Editing a minibinder against a Sinorhizobium BON domain protein

The target was a BON domain-containing protein from Sinorhizobium, possibly a single domain of it, with the sequence: MILVTHDPSRQNCQGSDSASLIASVRCAIASEVPFDVTNLSYRVLGDSIVIEGNVVKRSDAELIHRIAEDIAGQGRVIMRVGGINH

The starting design, an 88-residue minibinder, had the sequence: SLRRRRFRRIARRIIRLFRALRRETSSPILREQIDELVRILQNASGASRYLVSGLRGMQRTLARHMPPGSARKVEELREAIEEMARLA

Predicted starting complex, target first:
Amino acid sequence: MILVTHDPSRQNCQGSDSASLIASVRCAIASEVPFDVTNLSYRVLGDSIVIEGNVVKRSDAELIHRIAEDIAGQGRVIMRVGGINH
Amino acid sequence: SLRRRRFRRIARRIIRLFRALRRETSSPILREQIDELVRILQNASGASRYLVSGLRGMQRTLARHMPPGSARKVEELREAIEEMARLA
Repeated sequence: MILVTHDPSRQNCQGSDSASLIASVRCAIASEVPFDVTNLSYRVLGDSIVIEGNVVKRSDAELIHRIAEDIAGQGRVIMRVGGINH
Repeated sequence: SLRRRRFRRIARRIIRLFRALRRETSSPILREQIDELVRILQNASGASRYLVSGLRGMQRTLARHMPPGSARKVEELREAIEEMARLA
């Protein structure tokens, strides 16, 4: 299983190009938020980036969403985060 | 071929700027993500929307977090990325 599955930078049909977007979004979030985001995962689904994981506060999730949209584009971020409280 | 040669020239310029900026920060997060983008540029065959968006995002992050002494290189990086964007 080496030809179809050995393109590690691809996540669906986006290939290595998607890796640069993911890297930039991950870097911006990790650099700009004041809380631990190492448990977040990132993938591309169609034209959108999907961010999954757990955050403690709704405001933390909103900050992540805003940072990611600034890079990926308005409406191109899908937040799938759990653990949100008030 | 001519477009591919221009892409590679601009990519090499961006790689040089990233490496210089990497030497000017001790932030592990910035250094790790610079390394990832250098690797991506080394393996890229052309400009694309996702590559350019990622480079633009990283440039903005560097602009916000690099020390003032790096400002010229950060601006040169922006210029190189926009030159690459015209190939996309």

All structures and binding effects here were predicted by a model, and experiments might tell a different story.

With the starting design as the template, the first mutant combined L51I and M58L in the binder's third helix. L51 only grazed target D17 and S20, while M58 lay against target C27 and shared a backbone hydrogen bond with S24. The pair was strongly disfavored by the calculation, which could not place the mutant reliably on the target. Isoleucine branches close to the backbone and leucine is less flexible than methionine, so either may have spoiled the fit.

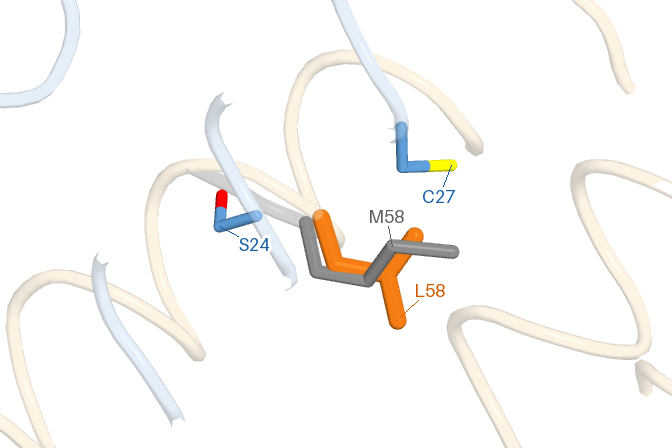
M58L overlaid on the template's pose near target S24 and C27, with the old side chain in gray, the new one in orange and target residues in blue. Only one of the repeated predictions is pictured each time, with dashes for its possible hydrogen bonds; the text follows the consensus of the predictions, so the two can differ.

Farther along that helix came R60D. The arginine formed a salt bridge with target D70 and a hydrogen bond to its backbone. Predicted binding was greatly reduced, and no dependable pose emerged. The likely reason was charge reversal: an aspartate would face another acid where there had been attraction.

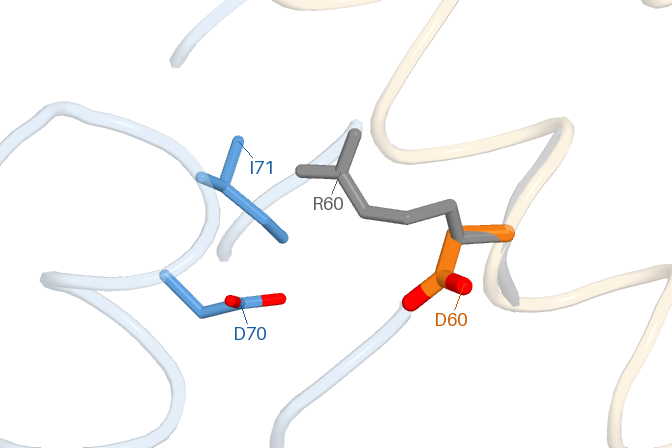
R60D overlaid on the template's pose beside target D70 and I71.

In the binder's second helix, I40M replaced an isoleucine that rested on target A19 and S20. This mutant scored far below the template, and its position on the target was uncertain. Both side chains are hydrophobic, which suggests that shape mattered, with compact isoleucine covering these small residues better than a long, flexible methionine.

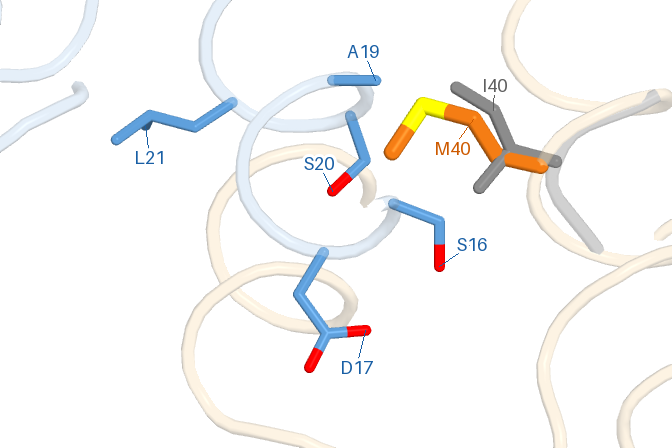
I40M overlaid on the template's pose near target A19 and S20.

One turn earlier, E36D shortened a glutamate that leaned on target A23. The edit was predicted to impair binding severely and left no trustworthy complex. Since the charge was kept, the cause may have been the lost reach, or aspartate's poorer fit in a helix.

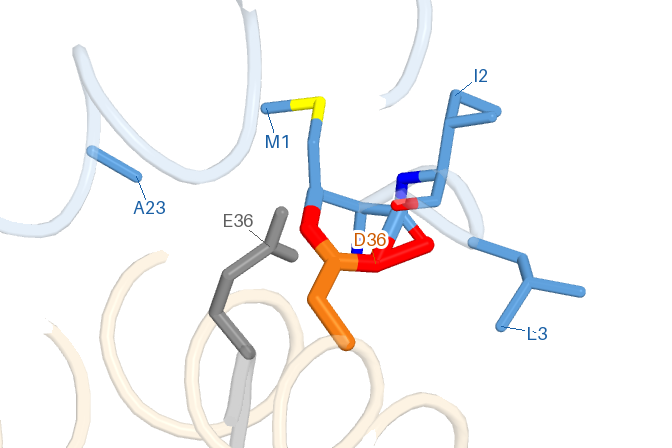
E36D with target A23 and nearby M1, I2 and L3.

Back in the third helix, G57S added a small side chain where glycine had just brushed target S24 and I71. The mutant was far inferior by the score and could not be docked with any certainty. Glycine lets helices approach closely, and even serine may have been too large for the gap.

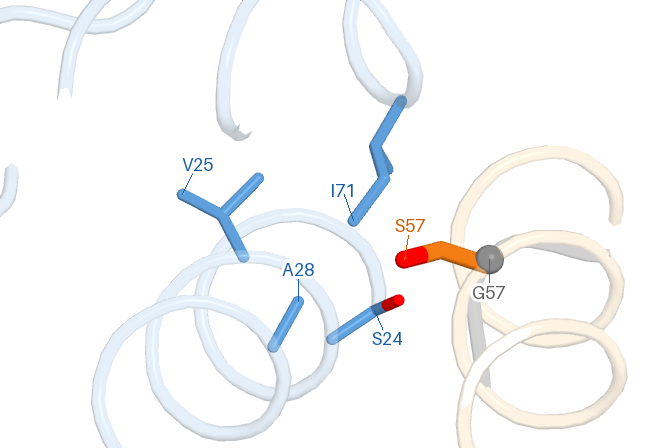
G57S overlaid on the template's pose among target S24, V25, A28 and I71.

G57H put an imidazole ring at the same spot, next to target S24 and I71. It scored plainly below the template, again without a reliable pose. Both results fit a position with little room for a side chain, although size does not explain why histidine cost less than serine.

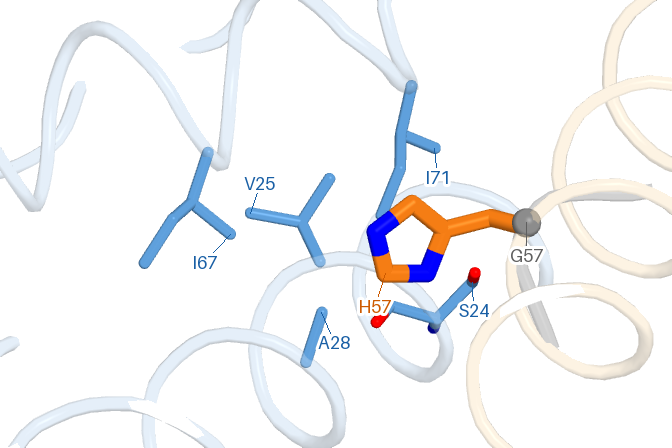
G57H overlaid on the template's pose among target S24, A28, I67 and I71.

Next came Y50L, near the start of the third helix. The tyrosine touched target Q14, D17 and L21, shared a backbone hydrogen bond with S20, and hydrogen-bonded to the backbone of G46. Predicted binding was greatly improved, and this mutant became the template. Leucine kept only the packing against D17, so the contacts alone did not explain the gain. Perhaps a smaller side chain, well suited to a helix, let the binder settle more comfortably than the bulky ring had.

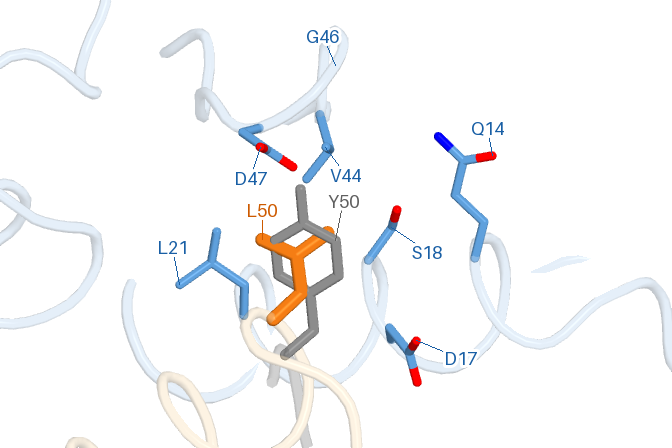
Y50L with target Q14, D17, L21 and G46.

The following mutant paired I29L, in the second helix, with R49K, in the third. I29 sat against target C27 and A30. R49 hydrogen-bonded to the backbone of target D47, but also lay near the like-charged R76. The calculation disfavored the pair. L29 touched A30 and S31 instead, and K49 had no lasting contact with the target. Elsewhere, binder H65 gained a hydrogen bond to target S31, while binder L37 lost touch with target A23. The missing bond to D47 or the shifted packing could have been responsible, and the two edits were not tested apart.

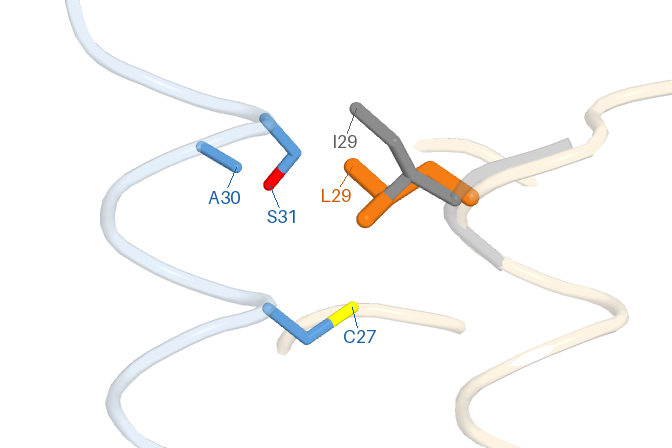
I29L beside target C27, A30 and S31.

A44W placed a tryptophan in the loop between the binder's second and third helices, where alanine had no persistent target contact. It scored far below the template and gave no convincing pose. So large a ring may have crowded the target or distorted the loop. A residue without contacts did not necessarily have free space around it.

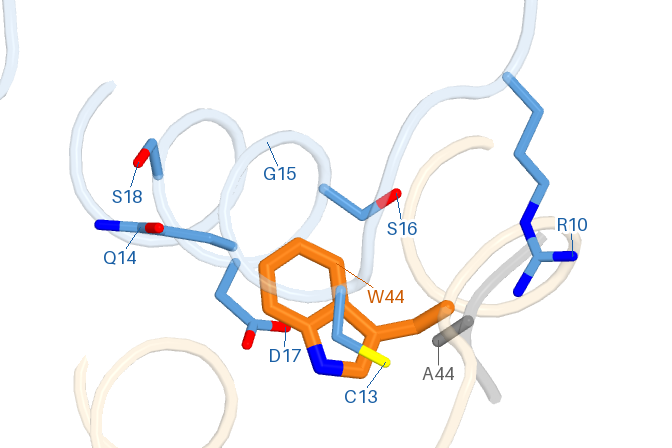
A44W overlaid on the template's pose near target R10 and the stretch from C13 to S18.

R39S changed a second-helix arginine that likewise made no regular contact with the target. Predicted binding was reduced. Serine stayed out of contact too, and binder E36 gained a salt bridge to target R26, so the contacts offered no explanation for the drop. Arginine supports a helix better than serine does, and the effect may have arisen within the binder.

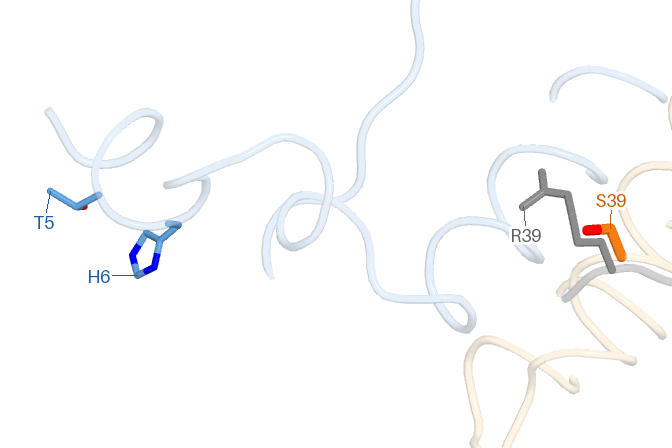
R39S with target T5 and H6.

Returning to position 50, L50N exchanged the leucine resting on target D17 for a polar residue of similar size. The mutant was inferior by the score, although asparagine still lay against D17. Taken with the tyrosine result, this suggested that the site preferred a medium-sized aliphatic side chain, for its nonpolar surface, its helical tendency or both.

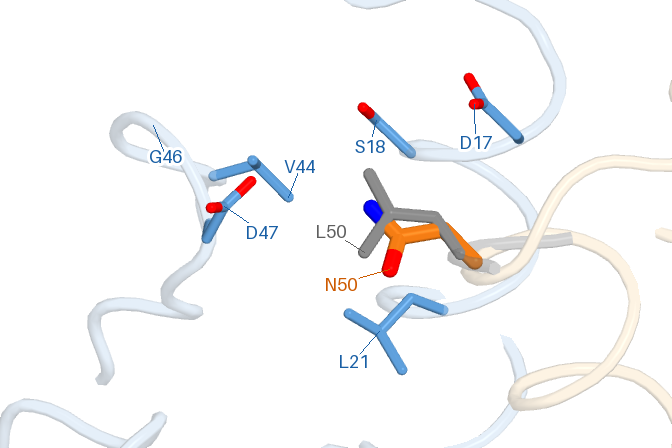
L50N with target D17, S18, L21 and V44.

Positions 51 and 58 were then changed together again, as L51F and M58R. In this template L51 packed against target D17 and shared a backbone hydrogen bond with S20, while M58 still met S24 and C27. The combination was predicted to impair binding heavily, and its placement was unresolved. A rigid ring might have crowded one site, or a charge might have been unwelcome beside C27. As before, the cost could not be assigned to either edit.

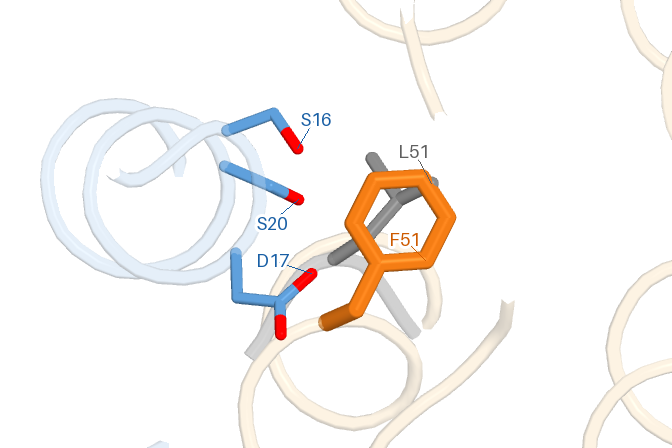
L51F near target S16, D17 and S20.

R39G removed the side chain altogether from the arginine that stood clear of the target. This mutant scored below the template. As with serine, position 39 remained out of contact and binder E36 picked up the salt bridge to target R26. Both replacements are poor helix formers and both remove a positive charge, so either property could have accounted for the shared result.

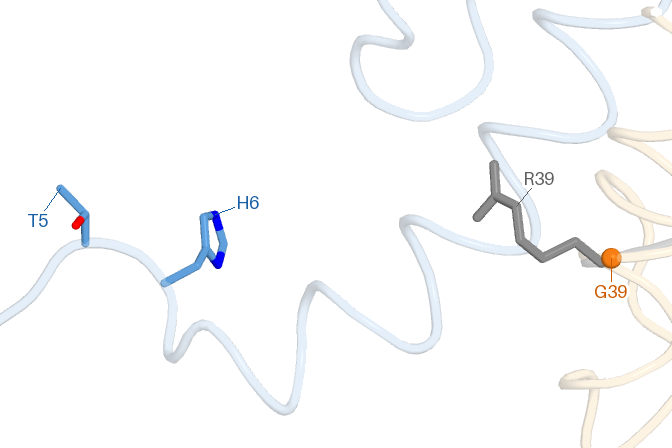
R39G with target T5 and H6.

In the third helix, S53L enlarged a serine that made only glancing contact with target L21 and I71. The edit was favored by the calculation and was carried into the template. Leucine still touched those residues lightly, and now reached A72 as well. A nonpolar side chain probably suited this hydrophobic patch better than a hydroxyl, and with the contact so light, a steadier helix may also have contributed.

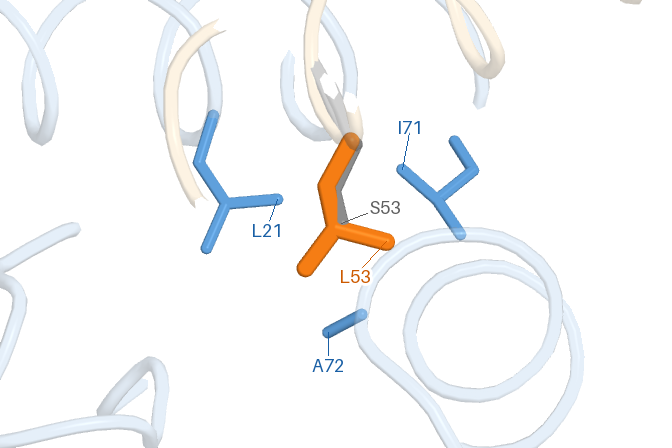
S53L facing target L21, I71 and A72.

I29H and Q33A came together, a turn apart in the second helix. I29 lay on target C27 and A30, and Q33 packed against C27 while hydrogen-bonding to R26. The mutant was superior by the score and became the template. H29 retained the contact with A30, and A33 the one with C27, but the hydrogen bond was gone. Less bulk around C27 may have allowed a better fit, though neither edit could be credited alone.

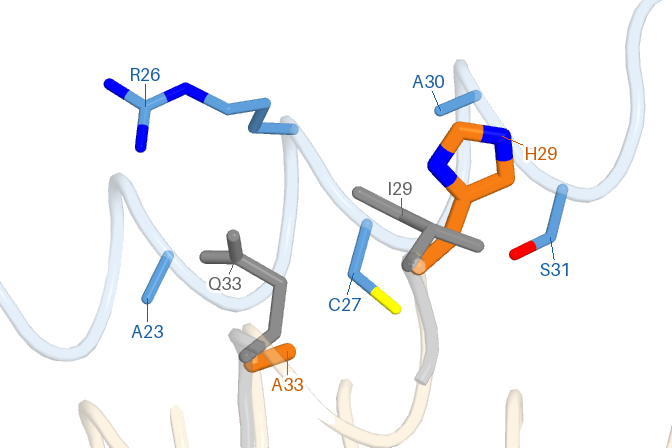
I29H and Q33A with target R26, C27 and A30.

L37F introduced an aromatic ring in the second helix, where leucine rested on target S20. Predicted binding was essentially unchanged, and the template kept its leucine. Phenylalanine spread across S20, A23 and S24, so there was evidently room for it, but touching more of the target brought no clear computed benefit.

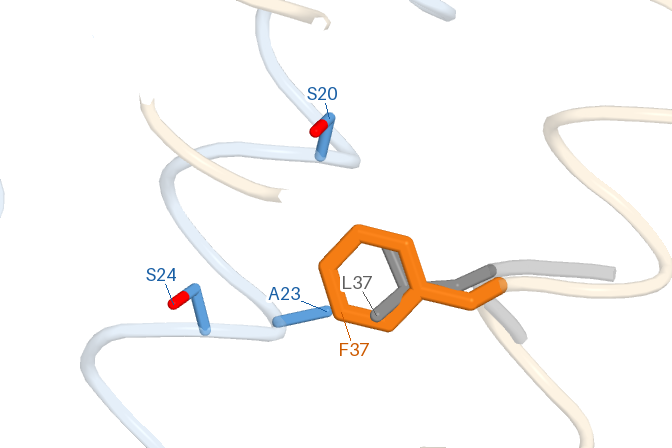
L37F against target S20, A23 and S24.

The best design overall therefore carried Y50L, S53L, I29H and Q33A. It scored far above the starting design, with a confidently predicted interface, and its sequence was: SLRRRRFRRIARRIIRLFRALRRETSSPHLREAIDELVRILQNASGASRLLVLGLRGMQRTLARHMPPGSARKVEELREAIEEMARLA

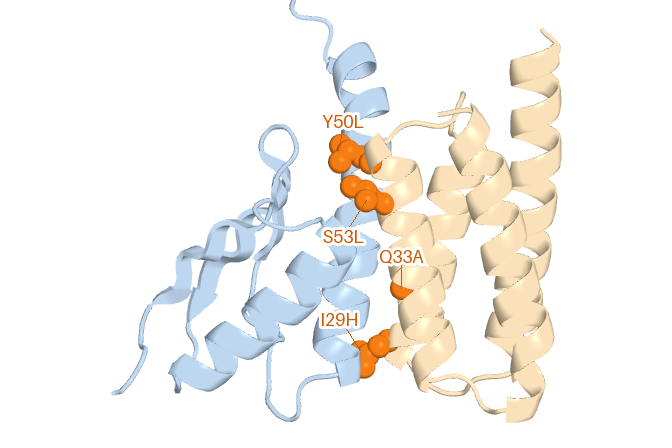
The final complex, with the target in pale blue, the binder in pale orange and the side chains that differ from the start as orange spheres.

For this target, the predictions favored a binder that laid two helices closely along the helical stretch from D17 to E32. On the binder's second helix, that meant compact I40 over target A19 and S20, leucine or phenylalanine at 37, full-length E36 reaching A23 and R26, and the pairing of H29 and A33 at A30 and C27. On the third, they favored leucine at 50 against target D17, leucine at 53 toward L21, I71 and A72, and glycine at 57. Binder L51, G54 and M58 supplied backbone hydrogen bonds to target S20 and S24, although their individual importance was not isolated.

Polar contacts framed this core in the model, with binder S48 at target D17, R60 at D70, R64 at E32, and H65 against S31 and E32. The predictions argued against an acid facing D70, added side chains at binder position 57, tryptophan at 44, tyrosine or asparagine at 50, and serine or glycine in place of R39. They also cautioned against seemingly mild swaps such as I40M and E36D. Throughout, the calculations appeared to favor side chains of the right size and shape over simply touching more of the target.